The target is nitrile hydratase regulator 2 from Mycobacteriales.

Target sequence: MTTQRNEELAFAVLADQVRRQILDTLATHGECNAGFISDQISTVGRTTVSTHLKALRLSGVIVERRQGRHRLFSIDPSGPANDALQFLRDVLGRALEAGSNASELPTTATEDSDAASVRRRA

Starting minibinder sequence: SPAAEFREIFARAAQRNGMNKAAAELLADELASFMGRNGMETGDRVLETIREMKREAPEGSRRHRFAKFFIKTLEEALAEWKRRQAQ

This is the structural model for those sequences.
Amino acid sequence: MTTQRNEELAFAVLADQVRRQILDTLATHGECNAGFISDQISTVGRTTVSTHLKALRLSGVIVERRQGRHRLFSIDPSGPANDALQFLRDVLGRALEAGSNASELPTTATEDSDAASVRRRA
Amino acid sequence: SPAAEFREIFARAAQRNGMNKAAAELLADELASFMGRNGMETGDRVLETIREMKREAPEGSRRHRFAKFFIKTLEEALAEWKRRQAQ
């Protein structure tokens, strides 16, 4: 059924978006508790945010610090897990651009197209 | 789904190649989501892009080491995934 396949695809995209929103929240606001992070993300409930926070912490992308009874989360900008994730995102962005823009400038072929795609940014 | 199957294969390959389970799963989610959105054949384009970036990176640099890890892991995962699709 195409409906079930469409639901699986939407679910995967949404899960990716939640992780991005958590990381964006932490990048923008600095150290945050889970309640504040959940308030910034209207697409899912608090339990789902907590699950993603646990996964991000275990991966090494974020760290948890206790301040009294409060659990505060922040990005570990120098952690190897965060570096690996950022490297992968650079790769994917570049791979997407190469697929989109490869056809435009044969006379500047010193580059194998990357410079041409930059100039054609629409 | 093809993307879900690739996710599992990539996550296992990343762990085999030294990455902790949580990080491997996070990276697998990111890559499989990209391939699901853009077509599973884009995995080959991703691999070629990493190879280009490795050539640009200074030897011994952290970026060069990441490129080596991702090339090895993605080559293994794509080979296995393609083998399963051929069955």

All structures and binding effects described here are predicted by computation, and none has been measured in a laboratory.

The first variant puts tyrosine in place of both Arg45 and Glu56, on the binder's third helix. Predicted affinity is essentially unchanged, and the starting design remains the incumbent. Arg45 hydrogen-bonds to the backbone of target Ala95 and rests against Gly99, while Glu56 forms a salt bridge with target Arg94. Neither tyrosine finds a lasting partner, and binder Glu52 also loses its bridge to Arg94, which suggests that these polar links are dispensable here.

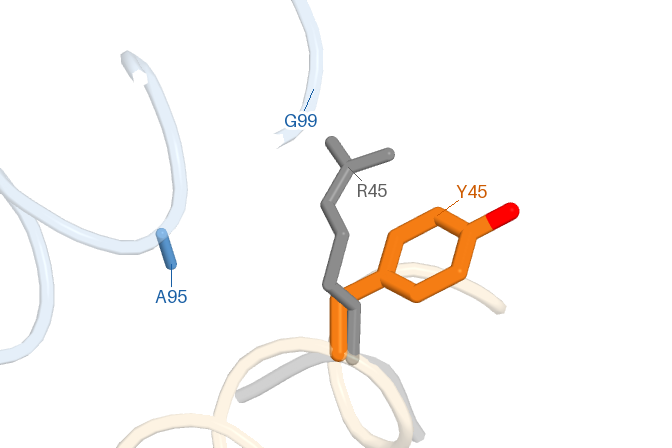
Tyrosine (orange) in place of binder Arg45 (gray), with target Ala95 and Gly99 (blue). Only one of the repeated predictions is pictured each time, with dashes for its possible hydrogen bonds; the text follows the consensus of the predictions, so the two can differ.

Proline in place of Ala22, on the second helix, comes with valine in place of Thr49, on the third. Computed binding stays about level, and neither swap is kept. Proline meets target Leu58 and Ser59 as alanine does, and valine inherits threonine's contacts with target Val91, Arg94 and Ala95. Valine has nearly the shape of threonine, so shape may matter more here than the hydroxyl.

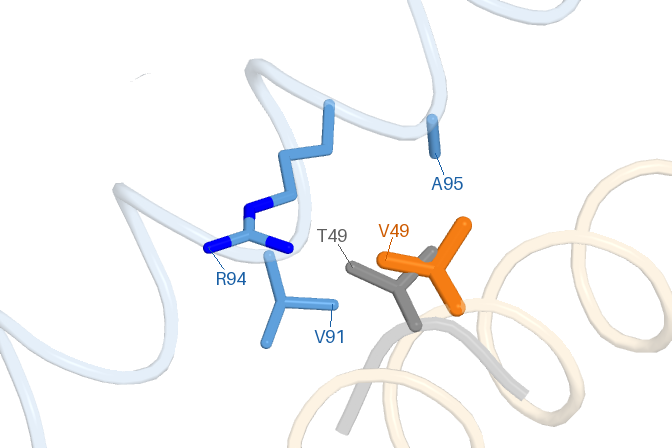
Valine in place of Thr49, with target Val91, Arg94 and Ala95.

Tyrosine in place of Arg45 returns, now with asparagine in place of Phe66 on the fourth helix. The pair is predicted to boost binding, and this variant becomes the incumbent. Tyrosine lies against target Ala95. Of phenylalanine's target partners, Asp83, Ala84 and Phe87, asparagine retains only Phe87, while binder Asn20 gains a hydrogen bond to the backbone of target Ser59. A small polar residue may suit the neighbourhood of the charged Asp83, but neither swap is tested alone.

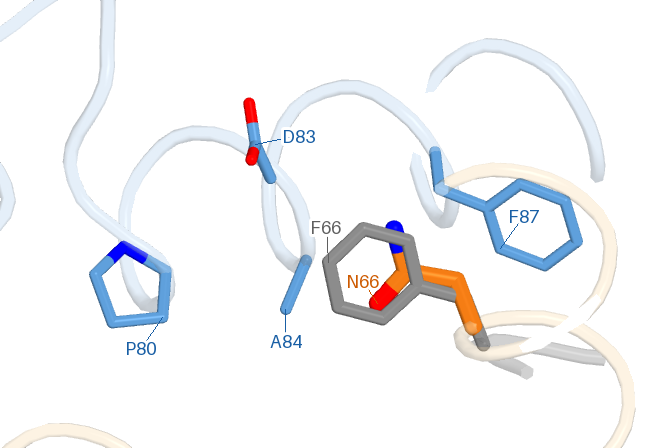
Asparagine in place of Phe66, with target Pro80, Asp83, Ala84 and Phe87.

With glutamate in place of Leu27 and leucine in place of Arg37, both on the second helix, predicted affinity falls sharply. The variant cannot be placed reliably on the target, so only the old contacts offer clues. Leu27 sits among target Ala84, Leu85 and Leu88, and Arg37 pairs with target Asp16. Burying a carboxylate in that nonpolar patch is a likely cost, since it would shed water without gaining a compensating partner.

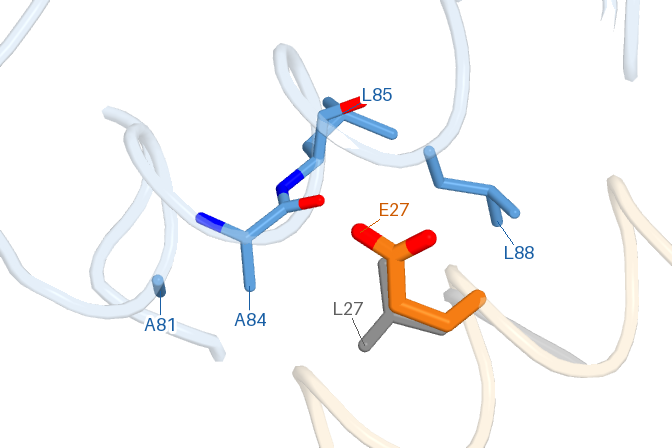
Glutamate in place of Leu27, laid onto the earlier design's pose, with target Ala81, Ala84, Leu85 and Leu88.

The next variant has glutamine in place of Asn20, in the loop before the second helix, and leucine in place of Thr49. Computed binding goes down. The longer amide hydrogen-bonds to the target backbone at Leu58 instead of Ser59. Leucine keeps target Arg94 and Ala95 but loses Val91, and binder Glu52 parts from Arg94. Both positions may prefer their shorter side chains, although either swap could account for the loss.

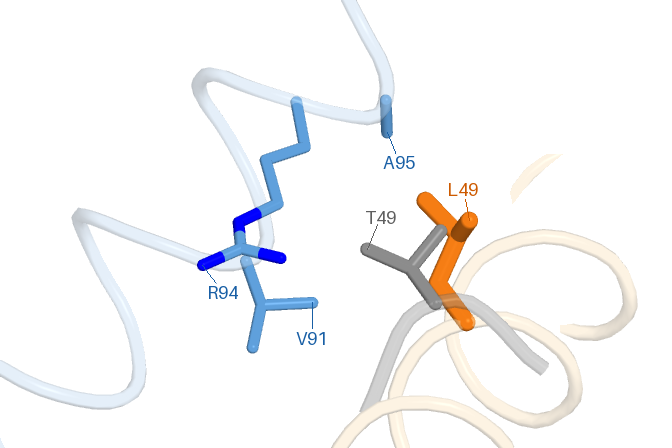
Leucine in place of Thr49, with target Val91, Arg94 and Ala95.

Glutamate in place of Ala22, together with serine in place of Arg63 on the fourth helix, is predicted to weaken binding greatly. Ala22 fits against target Leu58 and Ser59, while Arg63 lies along target Phe87 and forms a salt bridge with Asp90. Neither replacement stays in contact with the target. Serine lacks arginine's reach and charge, and glutamate is plausibly too large and polar for alanine's niche.

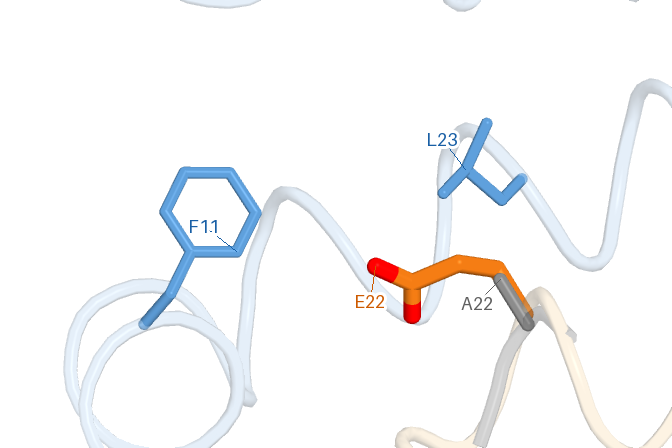
Glutamate in place of Ala22, with the old binder laid onto the new pose and target Phe11 and Leu23 drawn.

For threonine in place of Ala22 and valine in place of Leu27, the predicted effect is negative. Threonine only grazes target Leu56 and Ser59, and valine holds target Leu85 and Leu88 but no longer reaches Ala84. Binder Asn20 and Ala23 both lose their hold on Ser59. Each new side chain branches close to the backbone, which may keep this stretch of helix from seating closely.

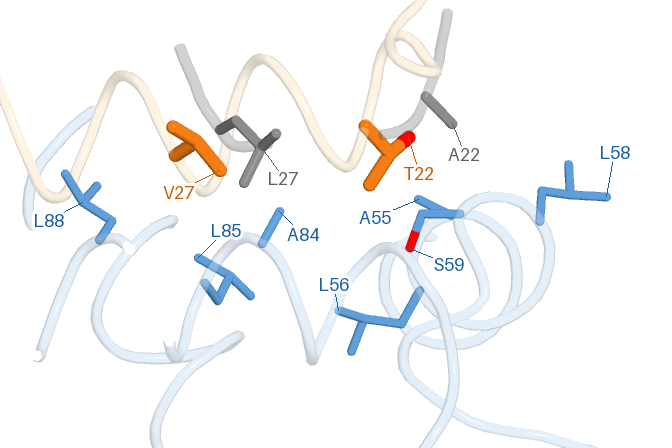
Threonine in place of Ala22 and valine in place of Leu27, with target residues including Leu56, Ser59, Ala84 and Leu88.

Proline in place of Glu30, on the second helix, is combined with methionine in place of Phe70, on the fourth. Predicted affinity falls. Although Glu30 lies near the like-charged target Asp16, it forms salt bridges with Arg19, Arg20 and Arg89. Proline trades these for nonpolar contact with target Val13 and Leu88, and may strain the helix. Methionine keeps only target Phe87, whereas the aromatic ring also covers Ala84 and Leu88. Either loss could explain the decline.

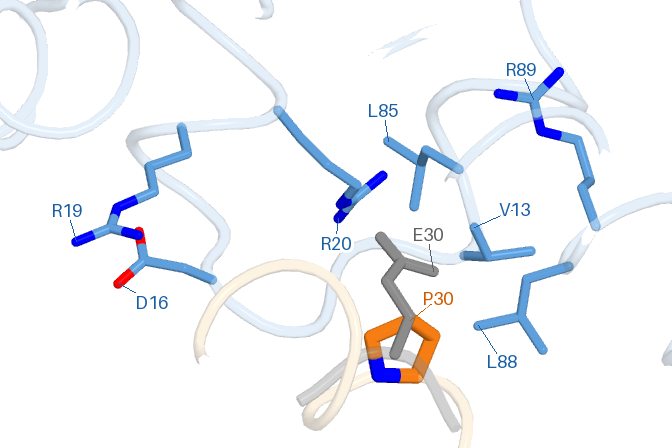
Proline in place of Glu30, with target residues including Val13, Arg19, Arg20, Leu88 and Arg89.

Glutamine in place of Asn20 is tried again, alongside valine in place of Arg63. The combination is predicted to diminish binding. Glutamine once more moves the backbone hydrogen bond from target Ser59 to Leu58. Valine preserves contact with target Phe87 but cannot pair with Asp90. Arginine's charge may therefore matter, though the glutamine common to this variant and an earlier one could also be responsible.

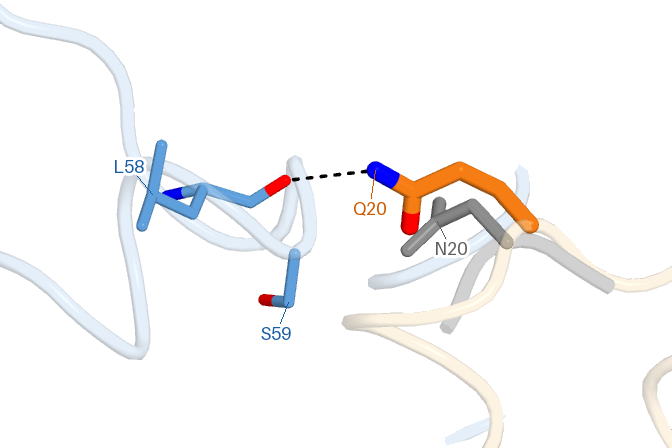
Glutamine in place of Asn20, with target Leu58 and Ser59.

When the second helix takes glutamate in place of Asp29 and methionine in place of Phe34, computed binding goes down. Glutamate turns a marginal contact with target Arg19 into a salt bridge, and methionine meets target Leu92 and Leu96 as phenylalanine does. However, binder Leu26, Glu30 and Arg37 lose contact with target Leu56, Leu85 and Asp16, respectively. The new bridge apparently fails to offset these losses or the removal of a rigid ring.

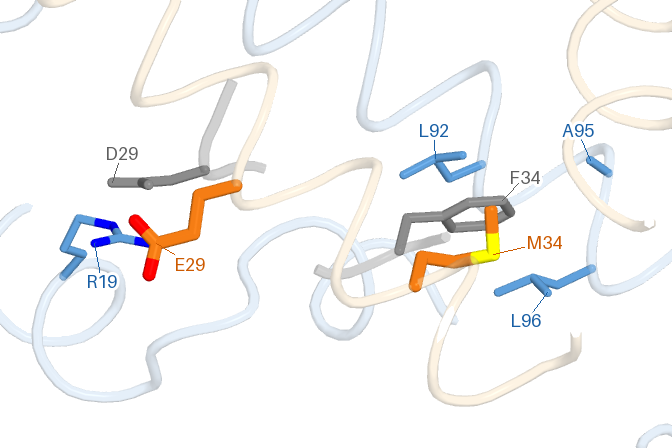
Methionine in place of Phe34 and glutamate in place of Asp29, with target Arg19, Leu92, Ala95 and Leu96.

Histidine in place of Asp29, with asparagine in place of Glu56, is predicted to weaken binding. The binder shifts on the target, bringing histidine against target Asp24, while binder Asn20 and Ala22 leave their site around target Ser59. Asparagine gives up the salt bridge to target Arg94. Since the first variant loses that bridge without evident cost, the shift seems the likelier explanation.

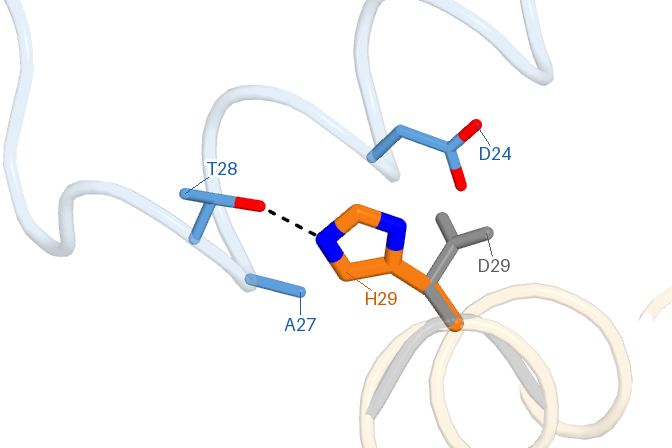
Histidine in place of Asp29, with the old binder laid onto the new pose and target Asp24, Ala27 and Thr28 drawn.

Another variant carries tryptophan in place of Phe34 and serine in place of Tyr45. The predicted effect is neutral, so the incumbent stands. Tryptophan covers target Leu92 and Leu96 and extends to Ala95, the contact that is lost with tyrosine. This nonpolar surface seems to accept a larger ring, although a gain at one position could be masking a loss at the other.

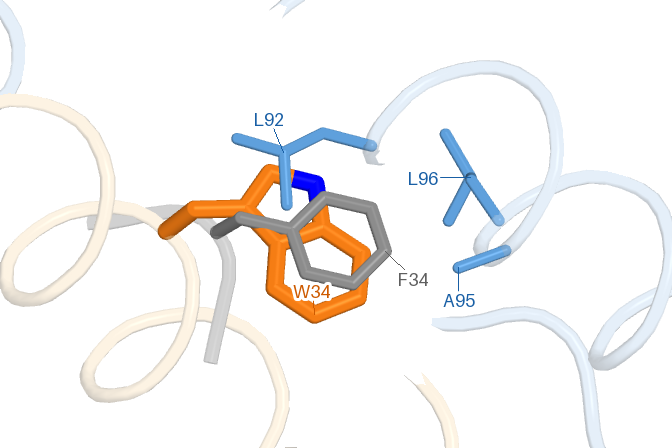
Tryptophan in place of Phe34, with target Leu92, Ala95 and Leu96.

With threonine in place of both Ser33, on the second helix, and Val46, on the third, predicted affinity rises. Both swaps pass into the new incumbent. Serine only brushes target Asp16, whereas Thr33 settles against Ala12 and Val13. Thr46 exchanges valine's firm contact with target Leu92 for glancing ones with Val91, Leu92 and Ala95, and binder Arg37 loses its bridge to Asp16. The added methyl at position 33 offers a plausible explanation, but the two effects cannot be separated.

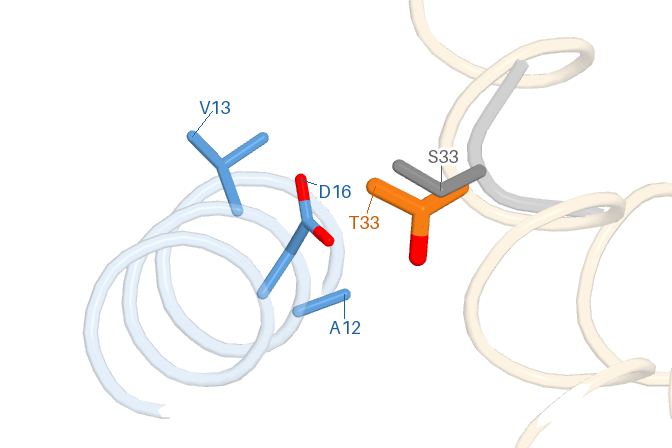
Threonine in place of Ser33, with target Ala12, Val13 and Asp16.

Leucine in place of Asn20 is paired with tyrosine in place of Ala67, on the fourth helix. Computed binding goes down steeply, and no dependable model of the complex emerges. A leucine side chain cannot reproduce asparagine's hydrogen bond to the backbone of target Ser59. Ala67 sits directly against target Phe87, where a bulky ring might collide with the target.

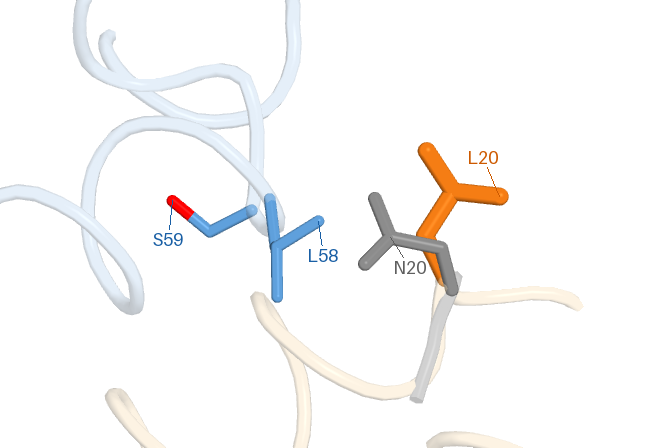
Leucine in place of Asn20, laid onto the earlier design's pose, with target Leu58 and Ser59.

Valine in place of Ala22 and aspartate in place of Arg63 are together predicted to diminish binding severely. Valine keeps target Ser59 but exchanges Leu58 for Arg19 and Ala55. Binder Glu30 loses its bridge to target Arg19, which now lies near the like charge of binder Arg7. Aspartate still touches target Phe87 but forfeits the bridge to Asp90. Reversed charge at one site and extra bulk at the other may both contribute.

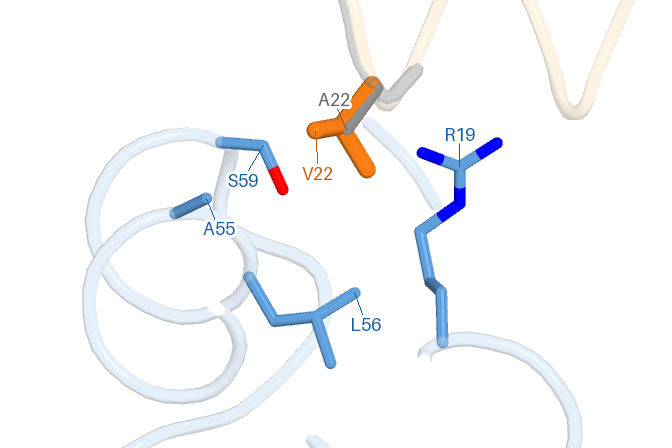
Valine in place of Ala22, with the old binder laid onto the new pose and target Arg19, Ala55, Leu56 and Ser59 drawn.

Methionine in place of Leu27 and alanine in place of Gly36, both on the second helix, are predicted to strengthen binding. This variant takes over as the incumbent. The contacts do not explain the gain: methionine meets the same target Ala84, Leu85 and Leu88, and alanine, like glycine, hardly reaches target Leu9. Flexible methionine may fill the patch better, or alanine may steady the helix.

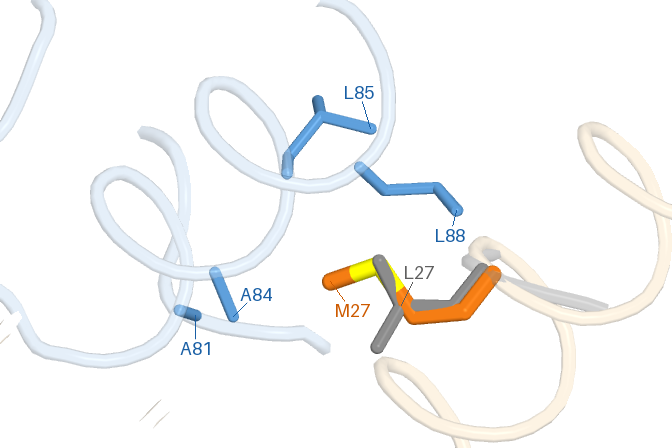
Methionine in place of Leu27, with target Ala81, Ala84, Leu85 and Leu88.

Arginine in place of Tyr45, a return to the starting residue, accompanies leucine in place of Phe70. Predicted affinity falls. Arginine touches target Ala95 as well as Gly99, tyrosine's partner in the incumbent. Leucine retains target Phe87 and Leu88 but loses Ala84. Methionine at position 70 also loses Ala84, which suggests that the breadth of the aromatic ring is useful.

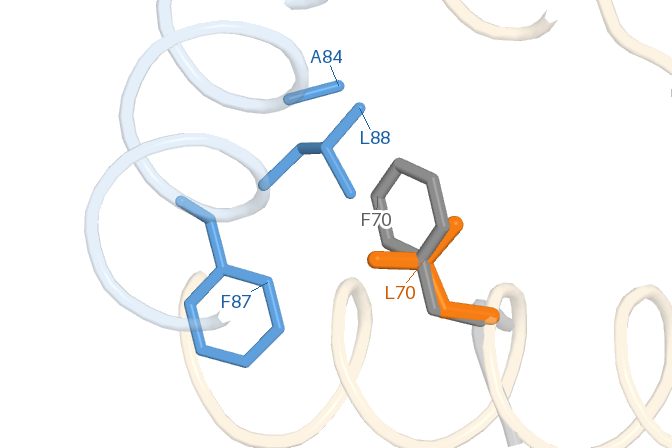
Leucine in place of Phe70, with target Ala84, Phe87 and Leu88.

The best design overall has methionine in place of Leu27, threonine in place of Ser33 and Val46, alanine in place of Gly36, tyrosine in place of Arg45 and asparagine in place of Phe66. Its interface is modelled with confidence, and its predicted binding is far stronger than that of the starting design.

Final sequence: SPAAEFREIFARAAQRNGMNKAAAELMADELATFMARNGMETGDYTLETIREMKREAPEGSRRHRNAKFFIKTLEEALAEWKRRQAQ

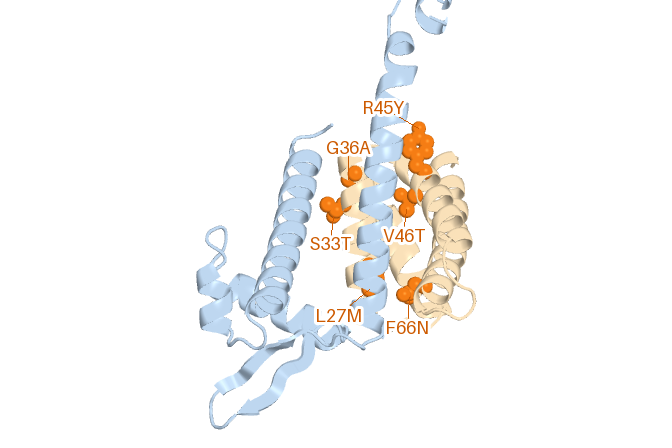
The final complex, with the target pale blue, the binder pale orange and side chains that differ from the start as orange spheres.

The predictions favor a binder that covers the target's nonpolar helical surface from Ala84 to Leu96. This calls for a long hydrophobic side chain at binder position 27 and aromatic rings at 34 and 70, with the untested Ile50 and Met53 lying against target Phe87 and Val91. Compact residues appear to suit the close approaches: alanine or proline at 22, threonine at 33, threonine or valine at 49, and alanine at 67. The favored polar links join binder Asn20 to the backbone of target Ser59, Glu30 to target Arg19, Arg20 and Arg89, and Arg63 to target Asp90. In the best design, binder Asn66 also hydrogen-bonds to target Asp83, while position 45 seems comparatively permissive.

Because the swaps come in pairs, each preference remains an inference. With that reservation, the predictions favor avoiding charged or branched residues at binder position 22, charge or shortening at 27, longer side chains at 20 and 29, proline at 30, bulk at 67, and the loss of Arg63 or of the rings at 34 and 70.